Tuning an antibody Fv against a type III effector

A tryptophan in a short helix is the landmark of this site on the target, a type III effector. Around it lie a neighbouring glutamate, a second helix and loops with both hydrophobic and polar residues. None of these binders was made or assayed, so the structures and binding effects are all computed predictions.

Target: MGLTQEEYLEELRSGARMRFEDLIELIDDDYDYTPASFTNGETENSVDENQGSAKLFCFAAIHQLTQLETLHCFGQYYQDVLSSPKSDSHANIRNFMTYGWEGLKFDSPVLSRK

Starting Fv: VH: QVQLQQSGPELVRPGASVKMSCKASGYINVLYAFHWVKQRPGQALEWIGMIFPYNDYITLNQKFRGKATLNVDKSSNTAYMQLSSLTSEDSAVYYCARGRRSFAYWGQGTTLTVSS VL: DIQMTQSPASLSASVGETVTITCRASENIYNYFTWYQQKQGKSPQLLVYNAKVLGEGVPSRFSGSGSGTQFSLKINSLQPEDFGGYFCQHSGRFPFTFGGGTKLEVK

Here is the predicted structure of the unmutated complex.
Amino acid sequence: MGLTQEEYLEELRSGARMRFEDLIELIDDDYDYTPASFTNGETENSVDENQGSAKLFCFAAIHQLTQLETLHCFGQYYQDVLSSPKSDSHANIRNFMTYGWEGLKFDSPVLSRK
Amino acid sequence: QVQLQQSGPELVRPGASVKMSCKASGYINVLYAFHWVKQRPGQALEWIGMIFPYNDYITLNQKFRGKATLNVDKSSNTAYMQLSSLTSEDSAVYYCARGRRSFAYWGQGTTLTVSS
Amino acid sequence: DIQMTQSPASLSASVGETVTITCRASENIYNYFTWYQQKQGKSPQLLVYNAKVLGEGVPSRFSGSGSGTQFSLKINSLQPEDFGGYFCQHSGRFPFTFGGGTKLEVK
Repeated sequence: MGLTQEEYLEELRSGARMRFEDLIELIDDDYDYTPASFTNGETENSVDENQGSAKLFCFAAIHQLTQLETLHCFGQYYQDVLSSPKSDSHANIRNFMTYGWEGLKFDSPVLSRK
Repeated sequence: QVQLQQSGPELVRPGASVKMSCKASGYINVLYAFHWVKQRPGQALEWIGMIFPYNDYITLNQKFRGKATLNVDKSSNTAYMQLSSLTSEDSAVYYCARGRRSFAYWGQGTTLTVSS
Repeated sequence: DIQMTQSPASLSASVGETVTITCRASENIYNYFTWYQQKQGKSPQLLVYNAKVLGEGVPSRFSGSGSGTQFSLKINSLQPEDFGGYFCQHSGRFPFTFGGGTKLEVK
């Protein structure tokens, strides 16, 4: 029903505004998901926290997305962060903006190919 | 801190297949892939592809589809590459490397000689 | 595929000289660009990533510059251990490709 992986990546590359939920739908359709804890800069996320971000980061790693491309995958929530630079909302986005890929560590896989 | 140990040199006949290995030791970030790179004597490197050790996700350079097959054994943290239908143009040093977009860790290389 | 054009293919210089090696990408790759050193018979070693960031342990006489499609590696005051091979890599999109290399030889 949603975008294919190819279509999603094409739109992302074109600079289109992405929707977070469209990516999550794509991931849930194409990948097997296993909850995982992860560190992102100064945040720690348990297996019960922020698993949409976990899916997104693993998808971005698999496709070797840049820091900026990965931020665009957050869609409307990245736009919220840009319009509210002094807020502390969306901690995983703000930490990834600051620390990038080097600040991101997963304890176990999140996504695998069906 | 990360060390990559590759299997030893191979001498094979045209038409055969060969399988080489790359064992990683030290700290492993799940987000990093094993990359494979070909270097023919005196020539530029060619990126063959990558494989993620924990989810088996593979991306190959289209140039190597049908030539290279990538696998990983999670329990030993060892990546494998099989090259099939060997010709003299497959004679090269093959490196494994680890990273995302740049490769800080490289194996010592496996020399493959395809000779009739 | 994005093509990486590296120049010069070979370069002779004396210890103490300053040299510059360049790479040009056929498309905009922003800063997704890496320099490696490879001594004869050895594995590549990371020198510069993200176009300008020195790898761990790399002496400050090395510097990277550029963005977009034009990139340079500068080596100030060459040391004996700097002679060998150098090559660039882009990681702007798949497949990753490498420049043809530069052989830096002692004059």

Numbering runs sequentially along each chain. Antibody residues are marked VH or VL, and unmarked residues are the target's. Each variant was built on the current lead, initially the starting Fv, and compared with it.

The first mutation was VH phenylalanine 52 to lysine, in CDR-H2, where the ring packed against Ala61 and Ile62. Its predicted effect was to reduce binding sharply. No reliable bound structure emerged, but a charged amine was probably a poor match for this hydrophobic patch.

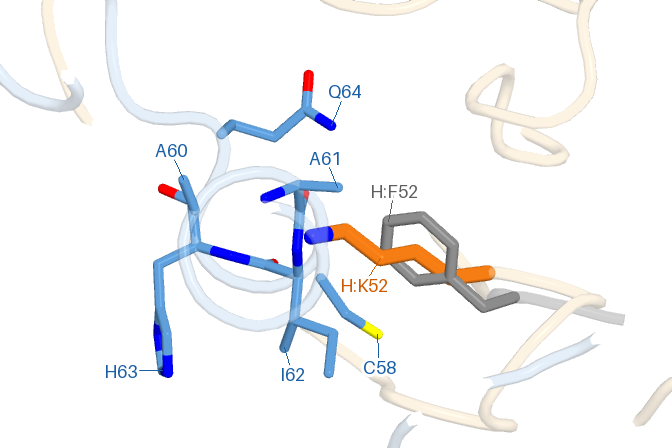
VH phenylalanine 52 to lysine, overlaid on the earlier pose near Ala61 and Ile62, with the old side chain gray, the new one orange and target residues blue. Here and below, any dashes link polar atoms that lie close in one sampled model; the discussion ignores those that don't recur across predictions.

VH tyrosine 57 to glycine came paired with VL phenylalanine 94 to leucine. The CDR-H2 tyrosine hydrogen-bonded to Gln5 and touched Tyr31, Ile62 and Arg113, while the CDR-L3 phenylalanine lay against His63 and Gln64. The variant showed essentially unchanged predicted binding and was set aside. Neither replacement kept a stable contact, though new CDR-H1 contacts, including a bond from VH Asn29 to the Phe106 backbone, may have compensated.

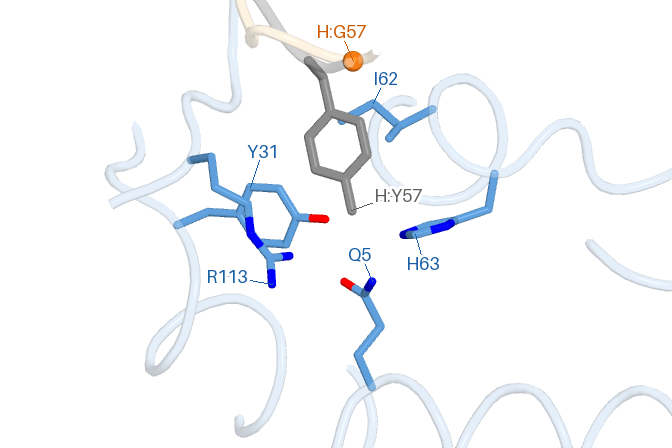
VH tyrosine 57 to glycine, with Gln5, Tyr31, Ile62 and Arg113.

Next came VH isoleucine 28 to threonine in CDR-H1, with VL glycine 92 to leucine in CDR-L3. Neither original residue touched the target consistently. The computed call was far better binding, and this became the current lead. The threonine only grazed Phe106, and the leucine Thr66, but the Fv shifted: VH Asn29 gained contacts with Lys105 and the Phe106 backbone, and VH Tyr54 took over Ile62 from VH Phe52. The new seating may explain the gain, and neither mutation could be credited alone.

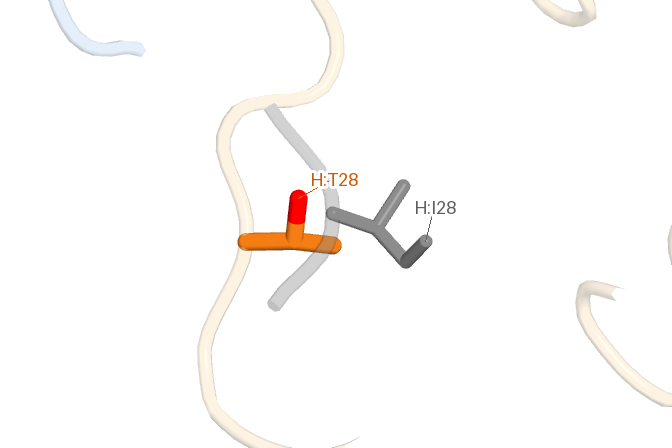
VH isoleucine 28 to threonine, with no target residue near enough to draw.

VH serine 102 to lysine altered a CDR-H3 residue that now nestled against Glu102, hydrogen-bonding through both side chain and backbone. Against the current lead, the variant lost heavily on predicted affinity. It gave no trustworthy pose. Despite the complementary charge, lysine may have been too long for the serine's place.

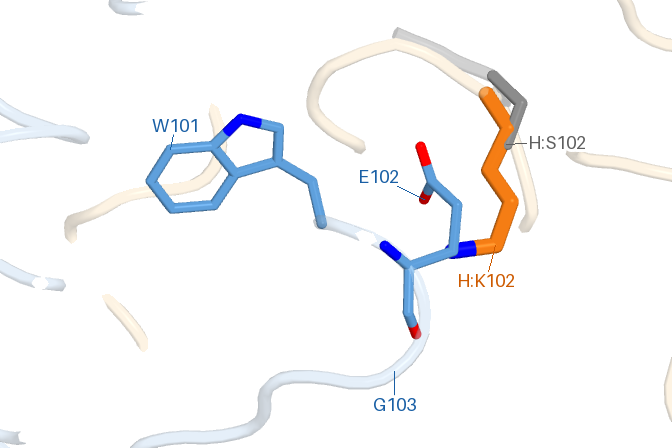
VH serine 102 to lysine, overlaid on the earlier pose beside Trp101, Glu102 and Gly103.

VH serine 102 to arginine replaced the same partner of Glu102. This was predicted to weaken binding greatly. Arginine did form a salt bridge with Glu102, but VH Tyr54 lost Ile62 and its bonds to the Val110 and Leu111 backbone. Both results suggested that a long, basic side chain here disturbed the wider interface, at a cost no ion pair repaid.

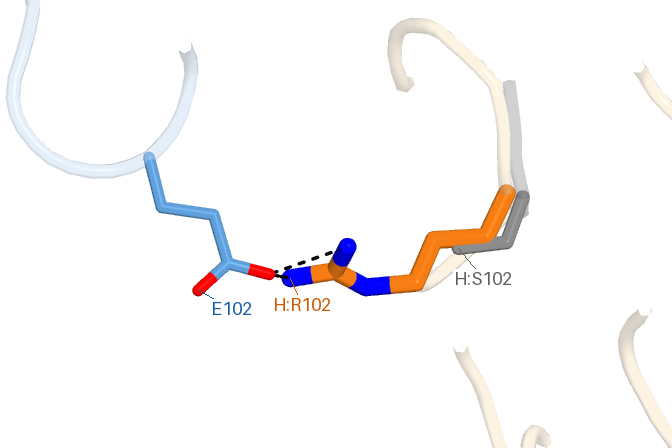
VH serine 102 to arginine beside Glu102, with the old binder overlaid on the new pose.

VH arginine 100 to glutamine, also in CDR-H3, replaced a residue that packed against Ala61 and Trp101 and hydrogen-bonded to Gln64 and the Ala61 backbone. The variant showed better predicted binding and became the current lead. Glutamine kept Trp101 and bonded to Glu102 through its backbone, while VH Arg101 gained Trp101 and VL Asn50 reached the Thr98 backbone. A shorter, neutral residue plausibly let the loop settle around the tryptophan without burying a charge.

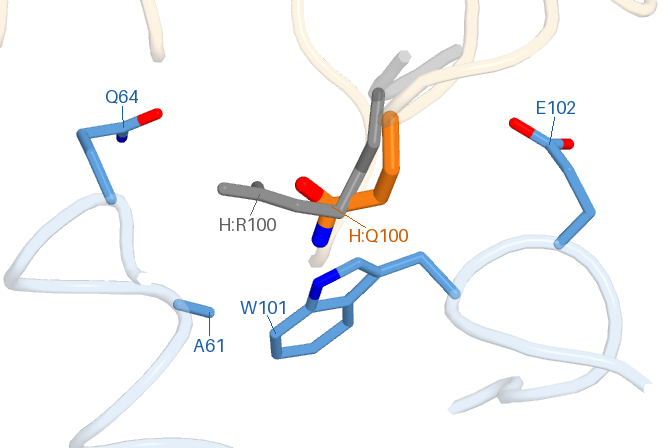
VH arginine 100 to glutamine, with Ala61, Gln64, Trp101 and Glu102.

VL tyrosine 32 to glutamate took away a CDR-L1 ring that rested on Gln67 and Leu68 and bonded to the Leu68 backbone. The prediction came out better, making this the current lead. Glutamate packed against Thr66 and bonded to the Gln67 backbone. VL Asn31 also found Gln67, and VH Arg101 gained Leu65 and Thr66, although some backbone bonds to Glu102 and Ile62 were lost. This polar edge seemed to suit a slimmer hydrogen-bond acceptor.

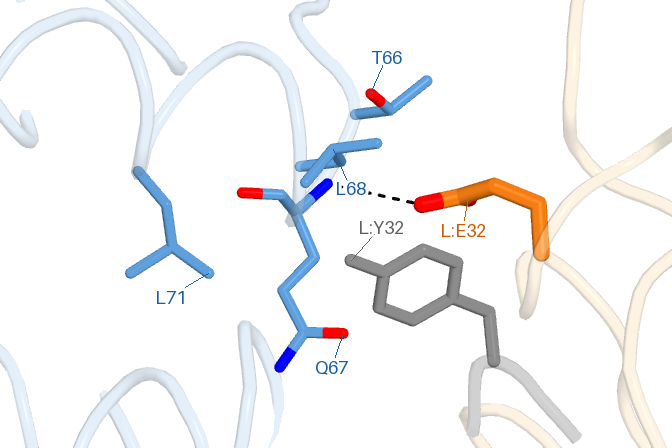
VL tyrosine 32 to glutamate, with Thr66, Gln67 and Leu68.

VH phenylalanine 52 to methionine was combined with VH arginine 101 to tyrosine. The phenylalanine touched Ala61, and the arginine bonded to the Gln64 backbone while lying along Leu65, Thr66 and Trp101. On predicted affinity, the variant lost to the current lead by a wide margin. Methionine kept Ala61 and tyrosine retained most of the arginine's partners, so local contacts explained little. The loss of bonds from VH Ser102 to Glu102 and VL Asn31 to Gln67 may have mattered, but neither mutation could be singled out.

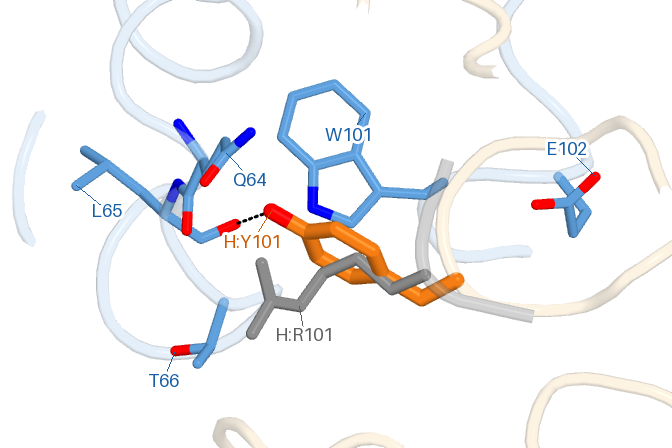
VH arginine 101 to tyrosine, with Gln64, Leu65, Thr66 and Trp101.

VH alanine 104 to asparagine changed a CDR-H3 residue that just brushed Glu102. It did essentially nothing to predicted binding and was not kept. Asparagine added a hydrogen bond to Glu102, perhaps worth little because the glutamate already had partners.

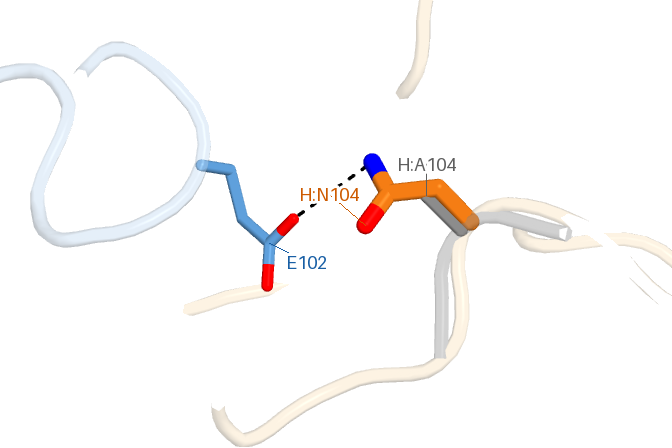
VH alanine 104 to asparagine, beside Glu102.

VH tyrosine 27 to glutamine involved a CDR-H1 residue that had touched Lys105 at the start but no longer held a contact. Modelled binding was about unchanged, and the current lead stayed. Glutamine only skimmed Asp107, consistent with a peripheral position.

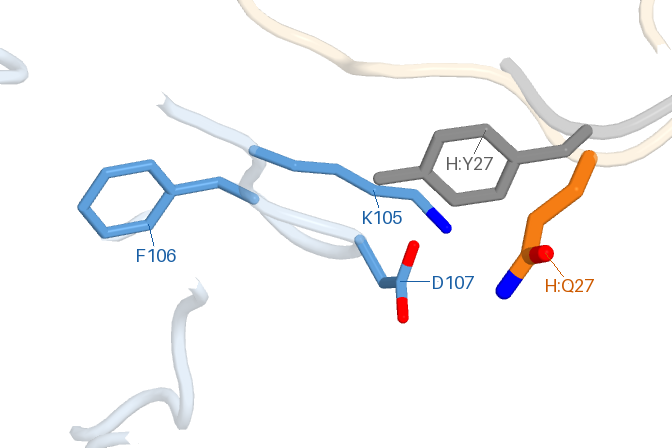
VH tyrosine 27 to glutamine, with Lys105, Phe106 and Asp107.

VH threonine 28 to glutamine revisited a residue in faint contact with Phe106. The computed call was no real difference, so threonine stayed. Glutamine touched Phe106 just as lightly, suggesting little direct role for either side chain.

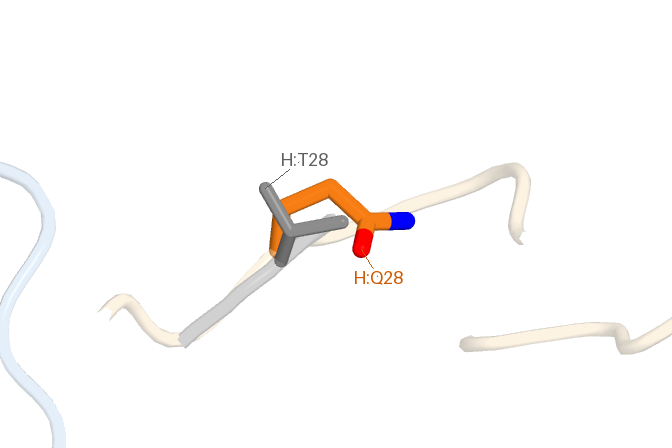
VH threonine 28 to glutamine, with no target residue in drawing range.

VL leucine 92 to serine shrank a side chain at the fringe of Thr66. The variant roughly tied the current lead on predicted affinity and was dropped. Serine also grazed Thr66, and gains and losses elsewhere apparently balanced.

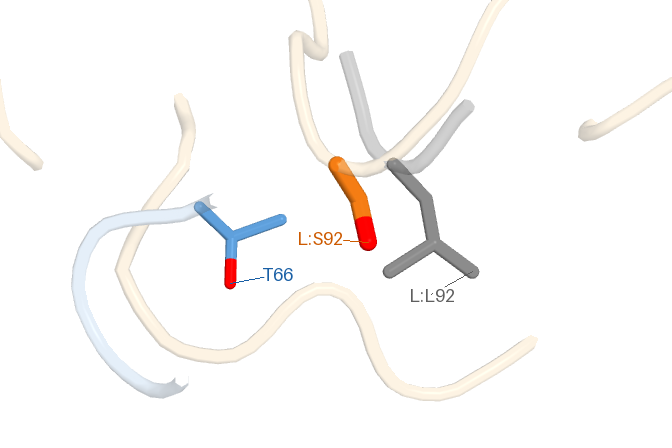
VL leucine 92 to serine, beside Thr66.

VL leucine 92 to phenylalanine put a ring at that same light contact. Predicted binding hardly moved, so leucine remained. The ring packed against Thr66, but other contacts slipped, including the bond from VH Tyr32 to Glu102. Size and polarity seemed to matter little among these three residues.

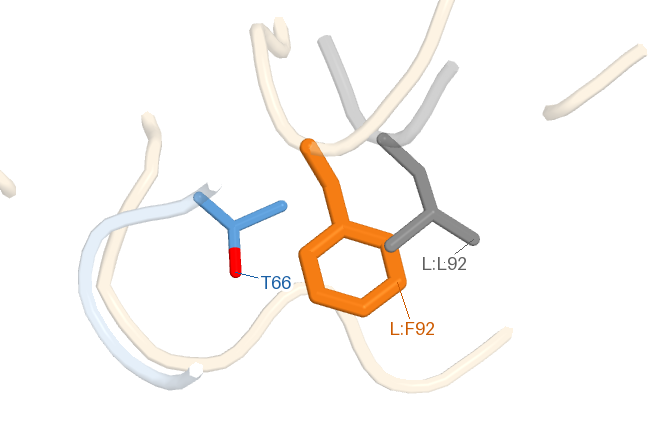
VL leucine 92 to phenylalanine, beside Thr66.

VH tyrosine 57 to glycine was then tried alone, the tyrosine by now only brushing Gln64. The variant showed much the same predicted binding and was not adopted. Glycine made no lasting contact, so the ring looked dispensable in this pose.

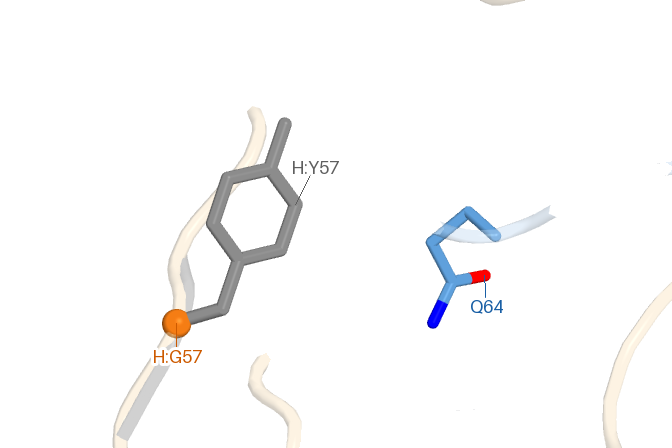
VH tyrosine 57 to glycine, near Gln64.

VH tyrosine 32 to phenylalanine accompanied VH tyrosine 54 to methionine. The former tyrosine bonded to Glu102, while the latter covered Ile62, Pro109 and Leu111 and bonded to the Val110 and Leu111 backbone. The prediction called it about even, and the current lead stood. Phenylalanine only grazed Trp101 and Glu102, while methionine packed against Cys58, Ile62 and Pro109. Hydrophobic packing may have offset the missing hydrogen bonds.

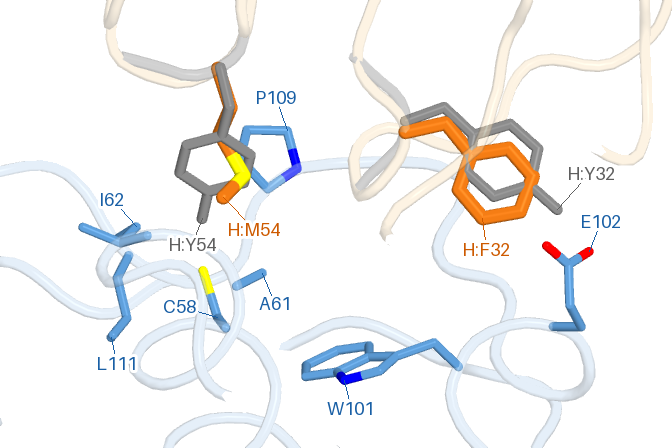
VH tyrosine 32 to phenylalanine and VH tyrosine 54 to methionine, with Cys58, Ile62, Trp101, Glu102 and Pro109.

The best design carried VH Thr28, VH Gln100, VL Glu32 and VL Leu92. It was predicted to bind far better than the starting Fv, with a confidently modelled interface.

Final Fv: VH: QVQLQQSGPELVRPGASVKMSCKASGYTNVLYAFHWVKQRPGQALEWIGMIFPYNDYITLNQKFRGKATLNVDKSSNTAYMQLSSLTSEDSAVYYCARGQRSFAYWGQGTTLTVSS VL: DIQMTQSPASLSASVGETVTITCRASENIYNEFTWYQQKQGKSPQLLVYNAKVLGEGVPSRFSGSGSGTQFSLKINSLQPEDFGGYFCQHSLRFPFTFGGGTKLEVK

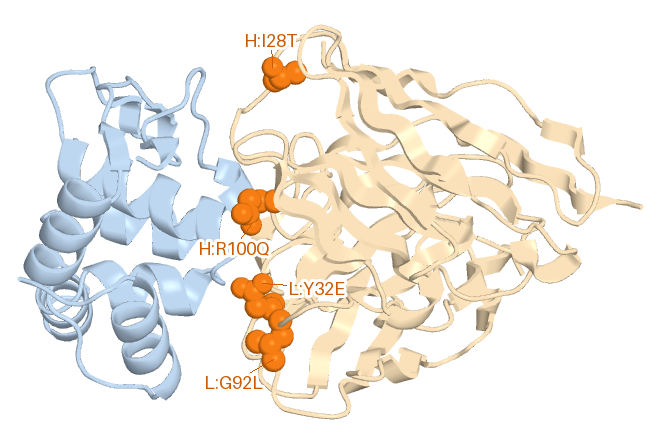
The final complex, with the target pale blue, the Fv pale orange and side chains that differ from the start as orange spheres.

For this target, the predictions favored hydrophobic side chains at VH 30, 31, 52 and 54 over Ala61, Ile62, Leu104, Phe106 and Pro109, with VH Asn29 bonding to the adjacent backbone. Around Trp101 and Glu102 they favored neutral glutamine at VH 100, arginine retained at VH 101 and small, polar serine at VH 102. The Thr66 and Gln67 edge suited glutamate at VL 32, supported by VL Asn31 and VL Asn50. VH 27, 28, 57 and 104 and VL 92 tolerated the substitutions tried on the finished interface. The predictions argued against lysine at VH 52, long basic residues at VH 102, and methionine at VH 52 together with tyrosine at VH 101.